Reading an antibody interface on an SMI1/KNR4 family protein

A histidine sits in a loop at this site, followed directly by an aspartate, a tryptophan and a glutamate. The loop belongs to our target, an SMI1/KNR4 family protein from Bacillaceae.

Here is the target: MIHNGQRDEYIAVIENYTLLSLEEILYTWQTLKELLDGGEFEDFSEIEPIGPVKKEFWWNPRWISIATNGGGDDICIDLDPDEGGKIGKIITFWHDWEQREVIADSLEEWITATISHTDH

And here is the starting antibody Fv: VH: EVKLVESGGGLVQPGGSLRLSCATSGFAFGYRYMAWVRQPPGKALEWLAFIRDAYKGGTTDYSASVKGRFTISRDNSQSILYLQMNTLRAEDSATYYCARVMLGNYPLNYWGQGTLVTVSA VL: QVLMTQTPLSLPVSLGDQASISCRSSQSVLDSFGKSRLEWYLQKPGQSPKLLIYKESYRFSGVPDRFSGSGSGTDFTLKISRVEAEDLGVYYCFQTLHLPHTFGGGTKLEIK

Folding the sequences together gives this model.
Amino acid sequence: MIHNGQRDEYIAVIENYTLLSLEEILYTWQTLKELLDGGEFEDFSEIEPIGPVKKEFWWNPRWISIATNGGGDDICIDLDPDEGGKIGKIITFWHDWEQREVIADSLEEWITATISHTDH
Amino acid sequence: EVKLVESGGGLVQPGGSLRLSCATSGFAFGYRYMAWVRQPPGKALEWLAFIRDAYKGGTTDYSASVKGRFTISRDNSQSILYLQMNTLRAEDSATYYCARVMLGNYPLNYWGQGTLVTVSA
Amino acid sequence: QVLMTQTPLSLPVSLGDQASISCRSSQSVLDSFGKSRLEWYLQKPGQSPKLLIYKESYRFSGVPDRFSGSGSGTDFTLKISRVEAEDLGVYYCFQTLHLPHTFGGGTKLEIK
């Protein structure tokens, strides 16, 4: 469970990404769910996965956005991986591009790698 | 039902200006890239411009033939796409289509019926 | 700009014939996933264009399977296995990898 009791100004920045509060996570999910339910993704072909991400979903309700760049591009926890994938792994989501890439095996791994990388 | 309806075409003199509108309904307009494409009578289609969605801040790209003279814009609250055409020339005479991008920046999966622009002295 | 060259300019056919339309790009339109950003549109007389194929070979929803697209990063073909009357009109290829996006000059499919 992502804890959301910290100061609003704390931003774990990964190359232009900002962590979402719990309220923002819910709002983002609800927005994507409304688009899905409204048929906005019906004409889409398969995504282009890099790693075990199910390719029949443009957006999957079991992808939980936890960070955003403010431009419709999110970092998600994947709770519905393709065969061989780790539940809870971290993937990219682009609202306007078909790439979905596994970038870490867990939230902890992603956060740790991001903090080390951005200090350089 | 997805619907795109162009309006604002007509007869205009060289050097003049005209603003085209594309009224849309039936889809989440603010989450779609939109494009303008034109077709001179009896000639090929020509892509003119697209405008990105609200997430990308409505940024734009243009063909060289209209860059600096035409401006694509959008009103997401009213679900209307615009094309402001300035410094019109005879070669700008065409049917102008608005088009919806499917998802991402391609393809153009819905087109309006077009509006005719005639630039003539 | 990427120049898109279509051949032939006019393709007379009899109903039931196989038809083949070519499109060549002056630059590769192959994207980073190994897919070509090449689309085909049909414009019937008096109508707006309609999408047939995108990503070189993906049929858009509702497009009959007698339409197929193939190609490389620069040479593309649209095939119609058995031409029907509703297939007549002008076909355009369109590349969407490089800005500005560019159409081919069109191929008119018409009855002999």

Antibody residues carry H: or L: for the heavy or light chain, numbered sequentially along each; target residues, like that histidine, H95, have no prefix. All structures and outcomes here are computational predictions, not measurements, and would need experiments to confirm them.

We begin with H:A28→P, H:Y33→W and H:L103→F. The alanine's backbone hydrogen-bonds to E40, the tyrosine bonds to D96, and the leucine rests on F41 and W58. The calculation strongly disfavors this variant and finds no reliable pose. Proline lacks a backbone NH and the larger rings may crowd, but we cannot separate these effects.

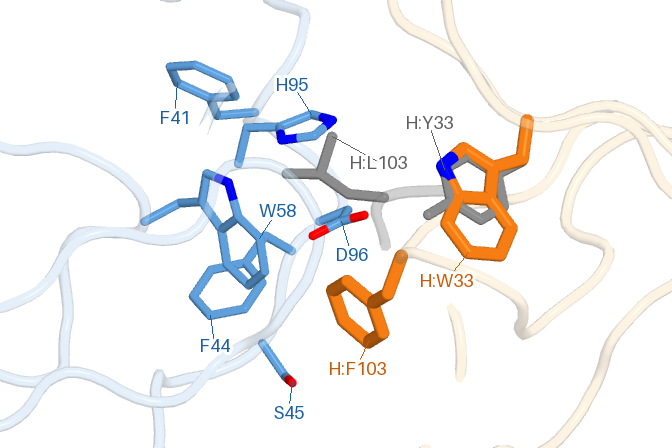
H:L103→F and H:Y33→W near W58 and D96, overlaid on the earlier pose, with old side chains gray, new ones orange and target residues blue. Here and below, any dashes link polar atoms that lie close in one sampled model; the description keeps to bonds found in a majority of the models.

Next comes H:M102→Y, in CDR-H3, where methionine lies against D43 and F44. The predicted effect is strongly negative. Tyrosine bonds to the backbone of D43, F44 and S45, yet H:Y106 and L:F33 lose hold of E98. Perhaps the stiff ring fits only by disturbing its neighbors.

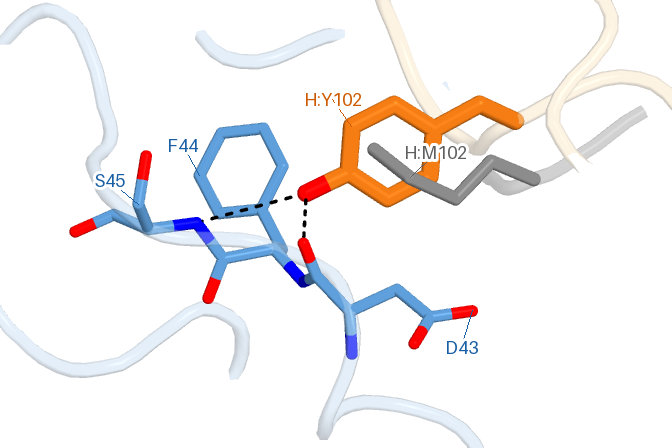
H:M102→Y beside D43, F44 and S45.

In CDR-H2, take H:D53→N with H:Y55→E. The aspartate hydrogen-bonds to H95, and the tyrosine covers G71, G72 and H95. This pair is far less likely to bind, by the model, and has no dependable pose. Trading a ring for a negative charge near D73 may contribute.

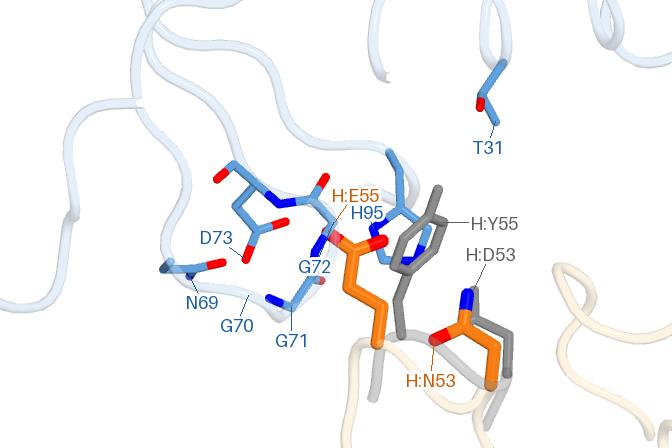
H:Y55→E and H:D53→N near G71, G72 and H95, overlaid on the earlier pose.

Now consider H:L103→P with L:F33→L. The leucine touches F41 and W58; the phenylalanine touches E48, W97, E98 and Q99. The calculation favors the pair, making it the best design so far. L:L33 keeps those partners, while H:P103 meets F44 and W58. New backbone bonds join H:P103 to S45 and H:G104 to D96, suggesting a better-seated CDR-H3, though either swap could supply the gain.

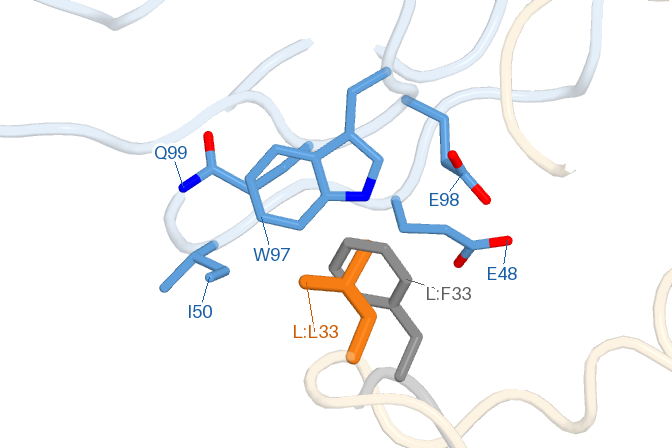
L:F33→L among E48, W97, E98 and Q99.

On that background, L:Y54→P replaces a framework tyrosine that leans on S45. The swap is expected to hurt. Proline makes no lasting contact, the H:P103 bond to S45 disappears, and so does the L:K35 salt bridge to E48. Proline plausibly unsettles this edge of the interface.

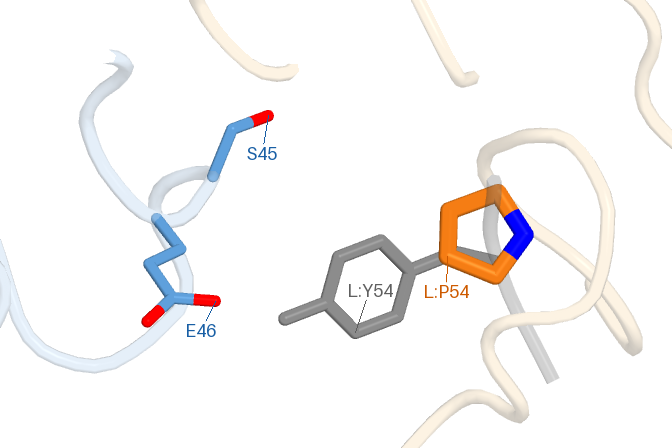
L:Y54→P beside S45 and E46.

With H:Y55→W we revisit the tyrosine over G71, G72 and H95. This is predicted to be helpful, and it joins the best design so far. Tryptophan keeps the same partners. Glycines leave their backbone exposed, and a broader ring probably covers it more fully.

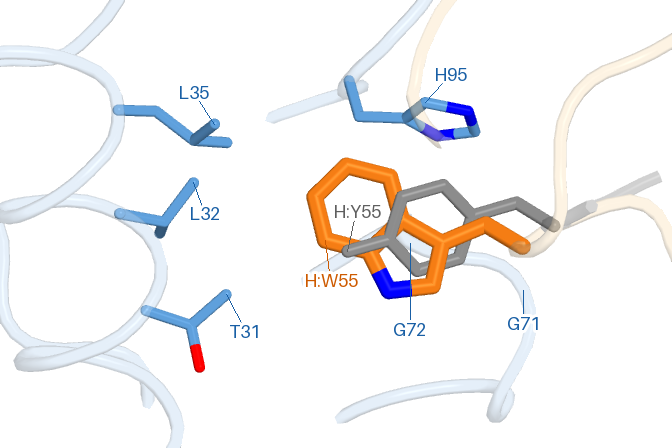
H:Y55→W against G71, G72 and H95.

Then we have H:D53→N with L:R37→H. The aspartate bonds to H95, while the arginine only grazes W97 and E98. The predicted effect is sharply negative, with no trustworthy pose. Both variants carrying H:N53 behave this way, casting suspicion on the lost negative charge.

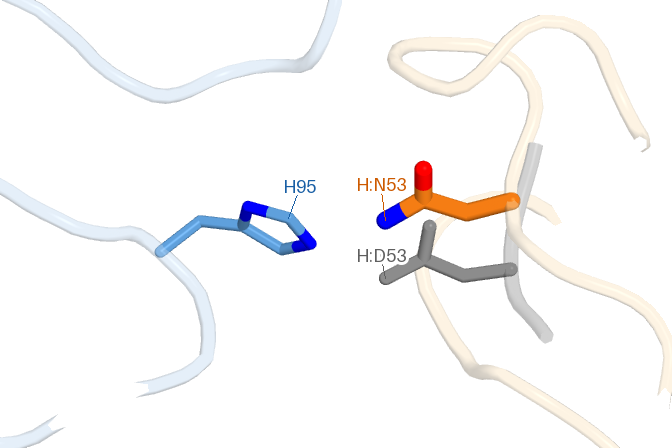
H:D53→N next to H95.

The light chain gets L:L33→Y and L:K55→T. The leucine sits on E48 and W97 through Q99; the lysine bonds to S45 and the E46 backbone and forms salt bridges with E48 and E98. Together the swaps are expected to hurt badly. The antibody shifts, tyrosine retains only W97 and Q99, and threonine holds nothing steadily, probably lacking both reach and charge.

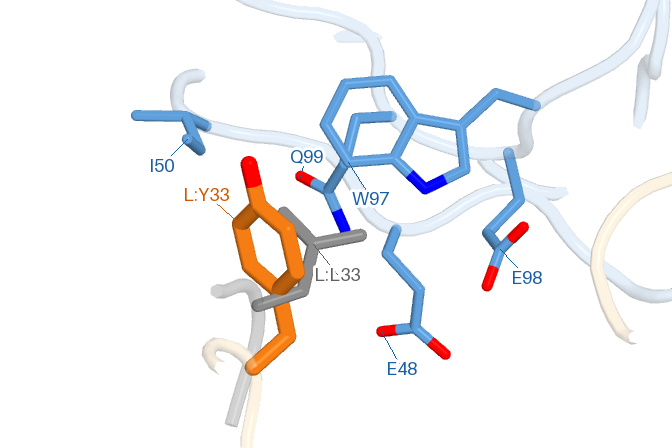
L:L33→Y near E48, W97, E98 and Q99.

What about H:W55→T with L:K55→Y? These replace the ring over the glycines and the lysine between E48 and E98. By the model, binding becomes much less likely, and no convincing pose emerges. Losing ring coverage and charge pairing together is a plausible cause.

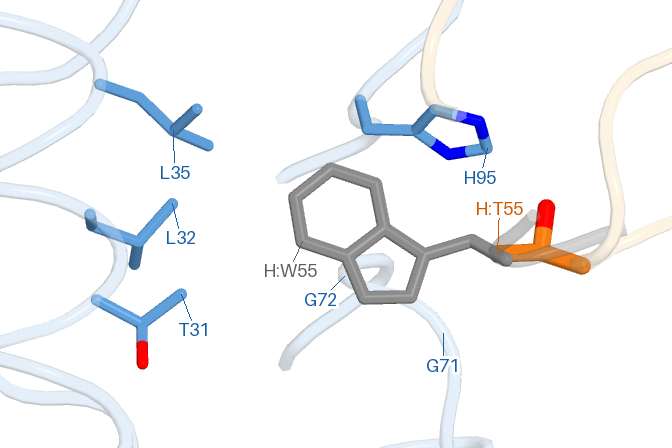
H:W55→T near G71, G72 and H95.

We pair L:R37→H with L:Y54→Q, changing the arginine that brushes W97 and E98 and the tyrosine on S45. The calculation disfavors this variant. Histidine has no stable partner; glutamine hydrogen-bonds to S45, but H:P103 and L:K55 lose their bonds to that serine, possibly a poor exchange. A pose survives with L:H37, which adds to our earlier suspicion of H:N53.

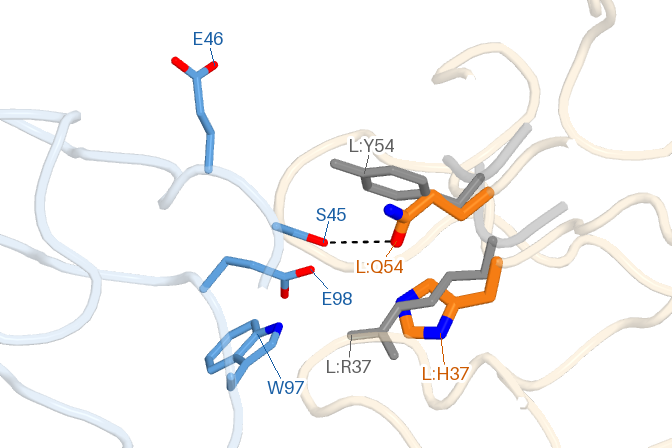
L:Y54→Q and L:R37→H with S45, E46, W97 and E98.

In CDR-H1, H:Y31→I and H:Y33→H replace tyrosines touching L35 and D96, respectively. The pair is predicted to be harmless, with no real gain, so we keep the tyrosines. Isoleucine still meets L35 and histidine still bonds to D96, apparently preserving what matters.

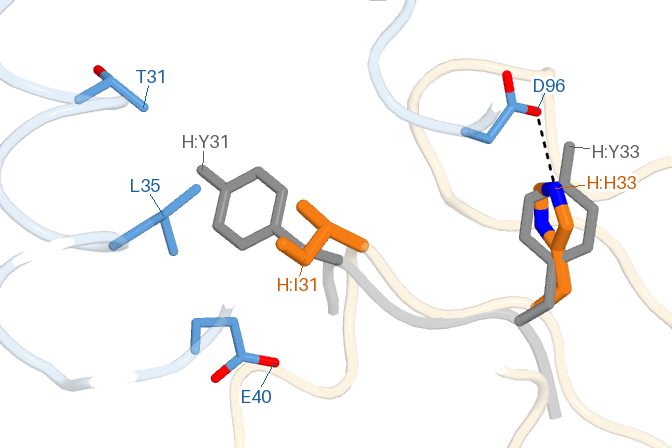
H:Y31→I and H:Y33→H beside L35 and D96.

Now take H:K56→R and H:N105→T. The lysine pairs with D73 and lies on H95; the asparagine hardly reaches E98. The predicted effect is neutral, and neither is kept. Arginine retains those partners and adds D96 and the G71 backbone, while threonine stays peripheral. Losing the H:P103 bond to S45 may offset the additions.

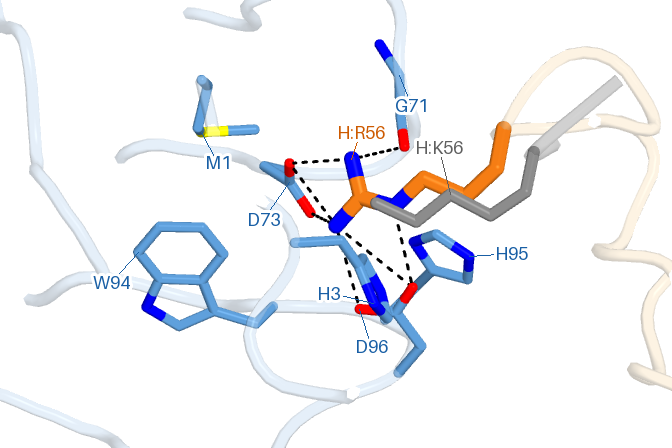
H:K56→R among G71, D73, H95 and D96.

H:Y31→L and H:D53→H alter the tyrosine on L35 and the aspartate bonded to H95. This combination is predicted to be very harmful. Both contacts survive, although H:Y33 stops packing on D96, so the contacts explain little. Since the variant with isoleucine at H:31 fares acceptably, the missing aspartate is the likelier cause.

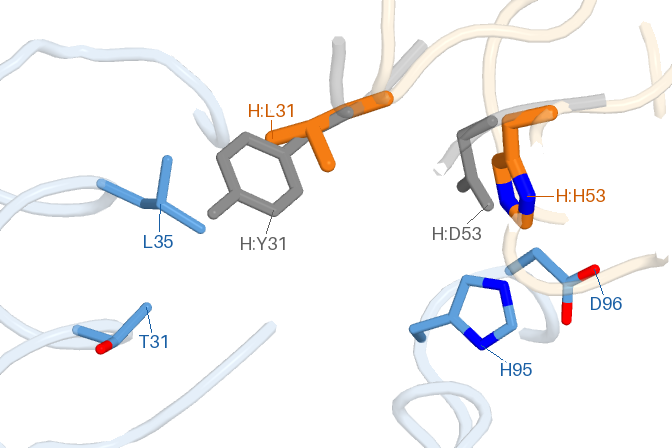
H:D53→H and H:Y31→L near H95 and L35.

Here are H:G57→R, H:N105→P and H:P107→A. Only the asparagine touches the target, glancing off E98. The trio is expected to help, and becomes the best design so far. H:P105 now rests on S45, while H:R57 and H:A107 make no persistent contact. H:Y31 gains T31 and H:W55 gains L32, as H:M102 loosens and H:P103 loses its bond to S45. Moving a proline may reshape CDR-H3, but no swap is isolated.

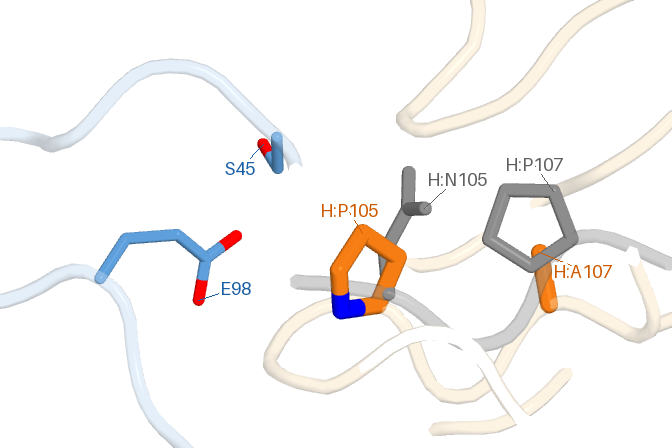
H:N105→P and H:P107→A with S45 and E98.

We turn to H:P103→R and L:Y54→R, replacing the proline on F44 and W58 and the tyrosine on S45. The model finds binding about equally likely, so neither is adopted. The arginines form salt bridges with E40 and E46, respectively, and H:R103 packs on F41, F44 and W58. However, H:G104 loses its D96 bond and L:D31 approaches the like-charged E98, perhaps cancelling the benefit.

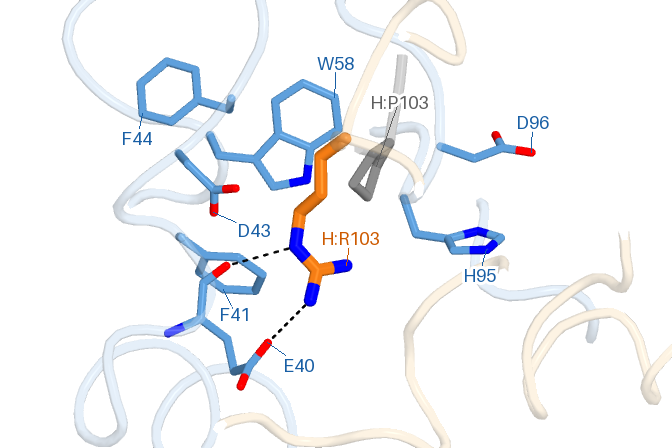
H:P103→R among E40, F41, F44 and W58.

Consider H:A28→P, H:M102→E and L:Y58→H. The alanine bonds to E40, the methionine skims D43 through S45, and the tyrosine lies on E46 and bonds to E48. The calculation heavily disfavors these swaps and yields no credible pose. Glutamate may repel D43, and proline may again break the E40 bond.

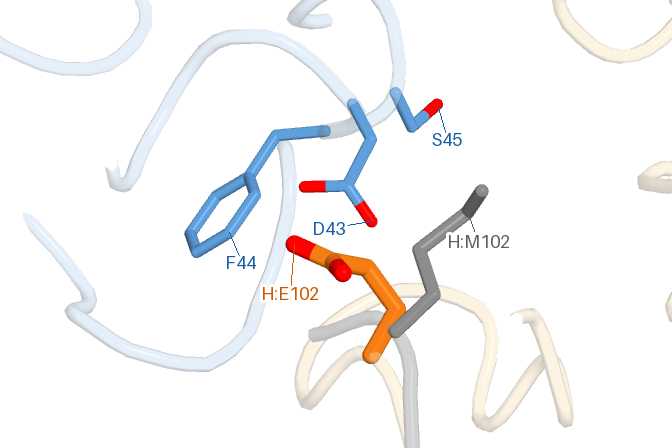
H:M102→E near D43, F44 and S45, overlaid on the earlier pose.

The overall best carries H:Y55→W, H:G57→R, H:L103→P, H:N105→P, H:P107→A and L:F33→L. It has a confidently modelled interface and is far more likely to bind than the start, by the model.

Its sequence is: VH: EVKLVESGGGLVQPGGSLRLSCATSGFAFGYRYMAWVRQPPGKALEWLAFIRDAWKRGTTDYSASVKGRFTISRDNSQSILYLQMNTLRAEDSATYYCARVMPGPYALNYWGQGTLVTVSA VL: QVLMTQTPLSLPVSLGDQASISCRSSQSVLDSLGKSRLEWYLQKPGQSPKLLIYKESYRFSGVPDRFSGSGSGTDFTLKISRVEAEDLGVYYCFQTLHLPHTFGGGTKLEIK

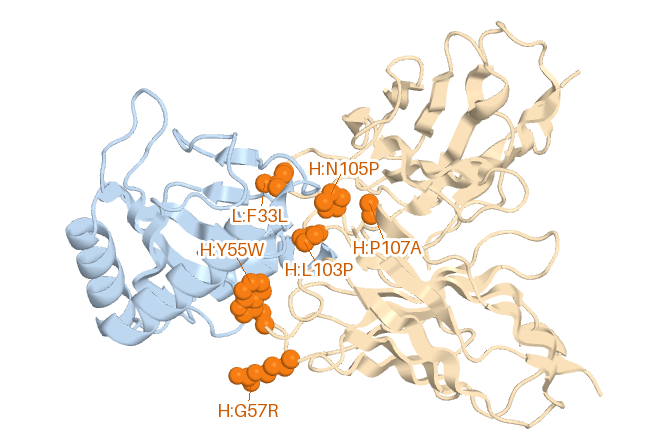
The final complex, with the target pale blue, the antibody pale orange and changed side chains as orange spheres.

So what does this target want? Around H95, the predictions favor a broad aromatic at H:55 covering G71 and G72, aspartate at H:53, and lysine or arginine at H:56 facing D73. They accept a hydrogen-bonding ring at H:33 for D96 and a hydrophobic group at H:31 for L35.

The favored design meets the other acidic residues with positive charges: L:K55 between E48 and E98, supported by L:K35 and L:R37, and the untested H:R32 and H:R100 by E40 and D43. It packs prolines at H:103 and H:105 against F44, W58 and S45, and leucine at L:33 against W97.

The predictions argue against tyrosine at H:102 and proline at L:54. With less certainty, because the swaps come in groups, they also discourage proline at H:28, new acids near D43 or D73, and replacing H:D53 or L:K55. Extra hydrogen bonds and salt bridges do not by themselves improve predicted binding here, so check what each new contact displaces.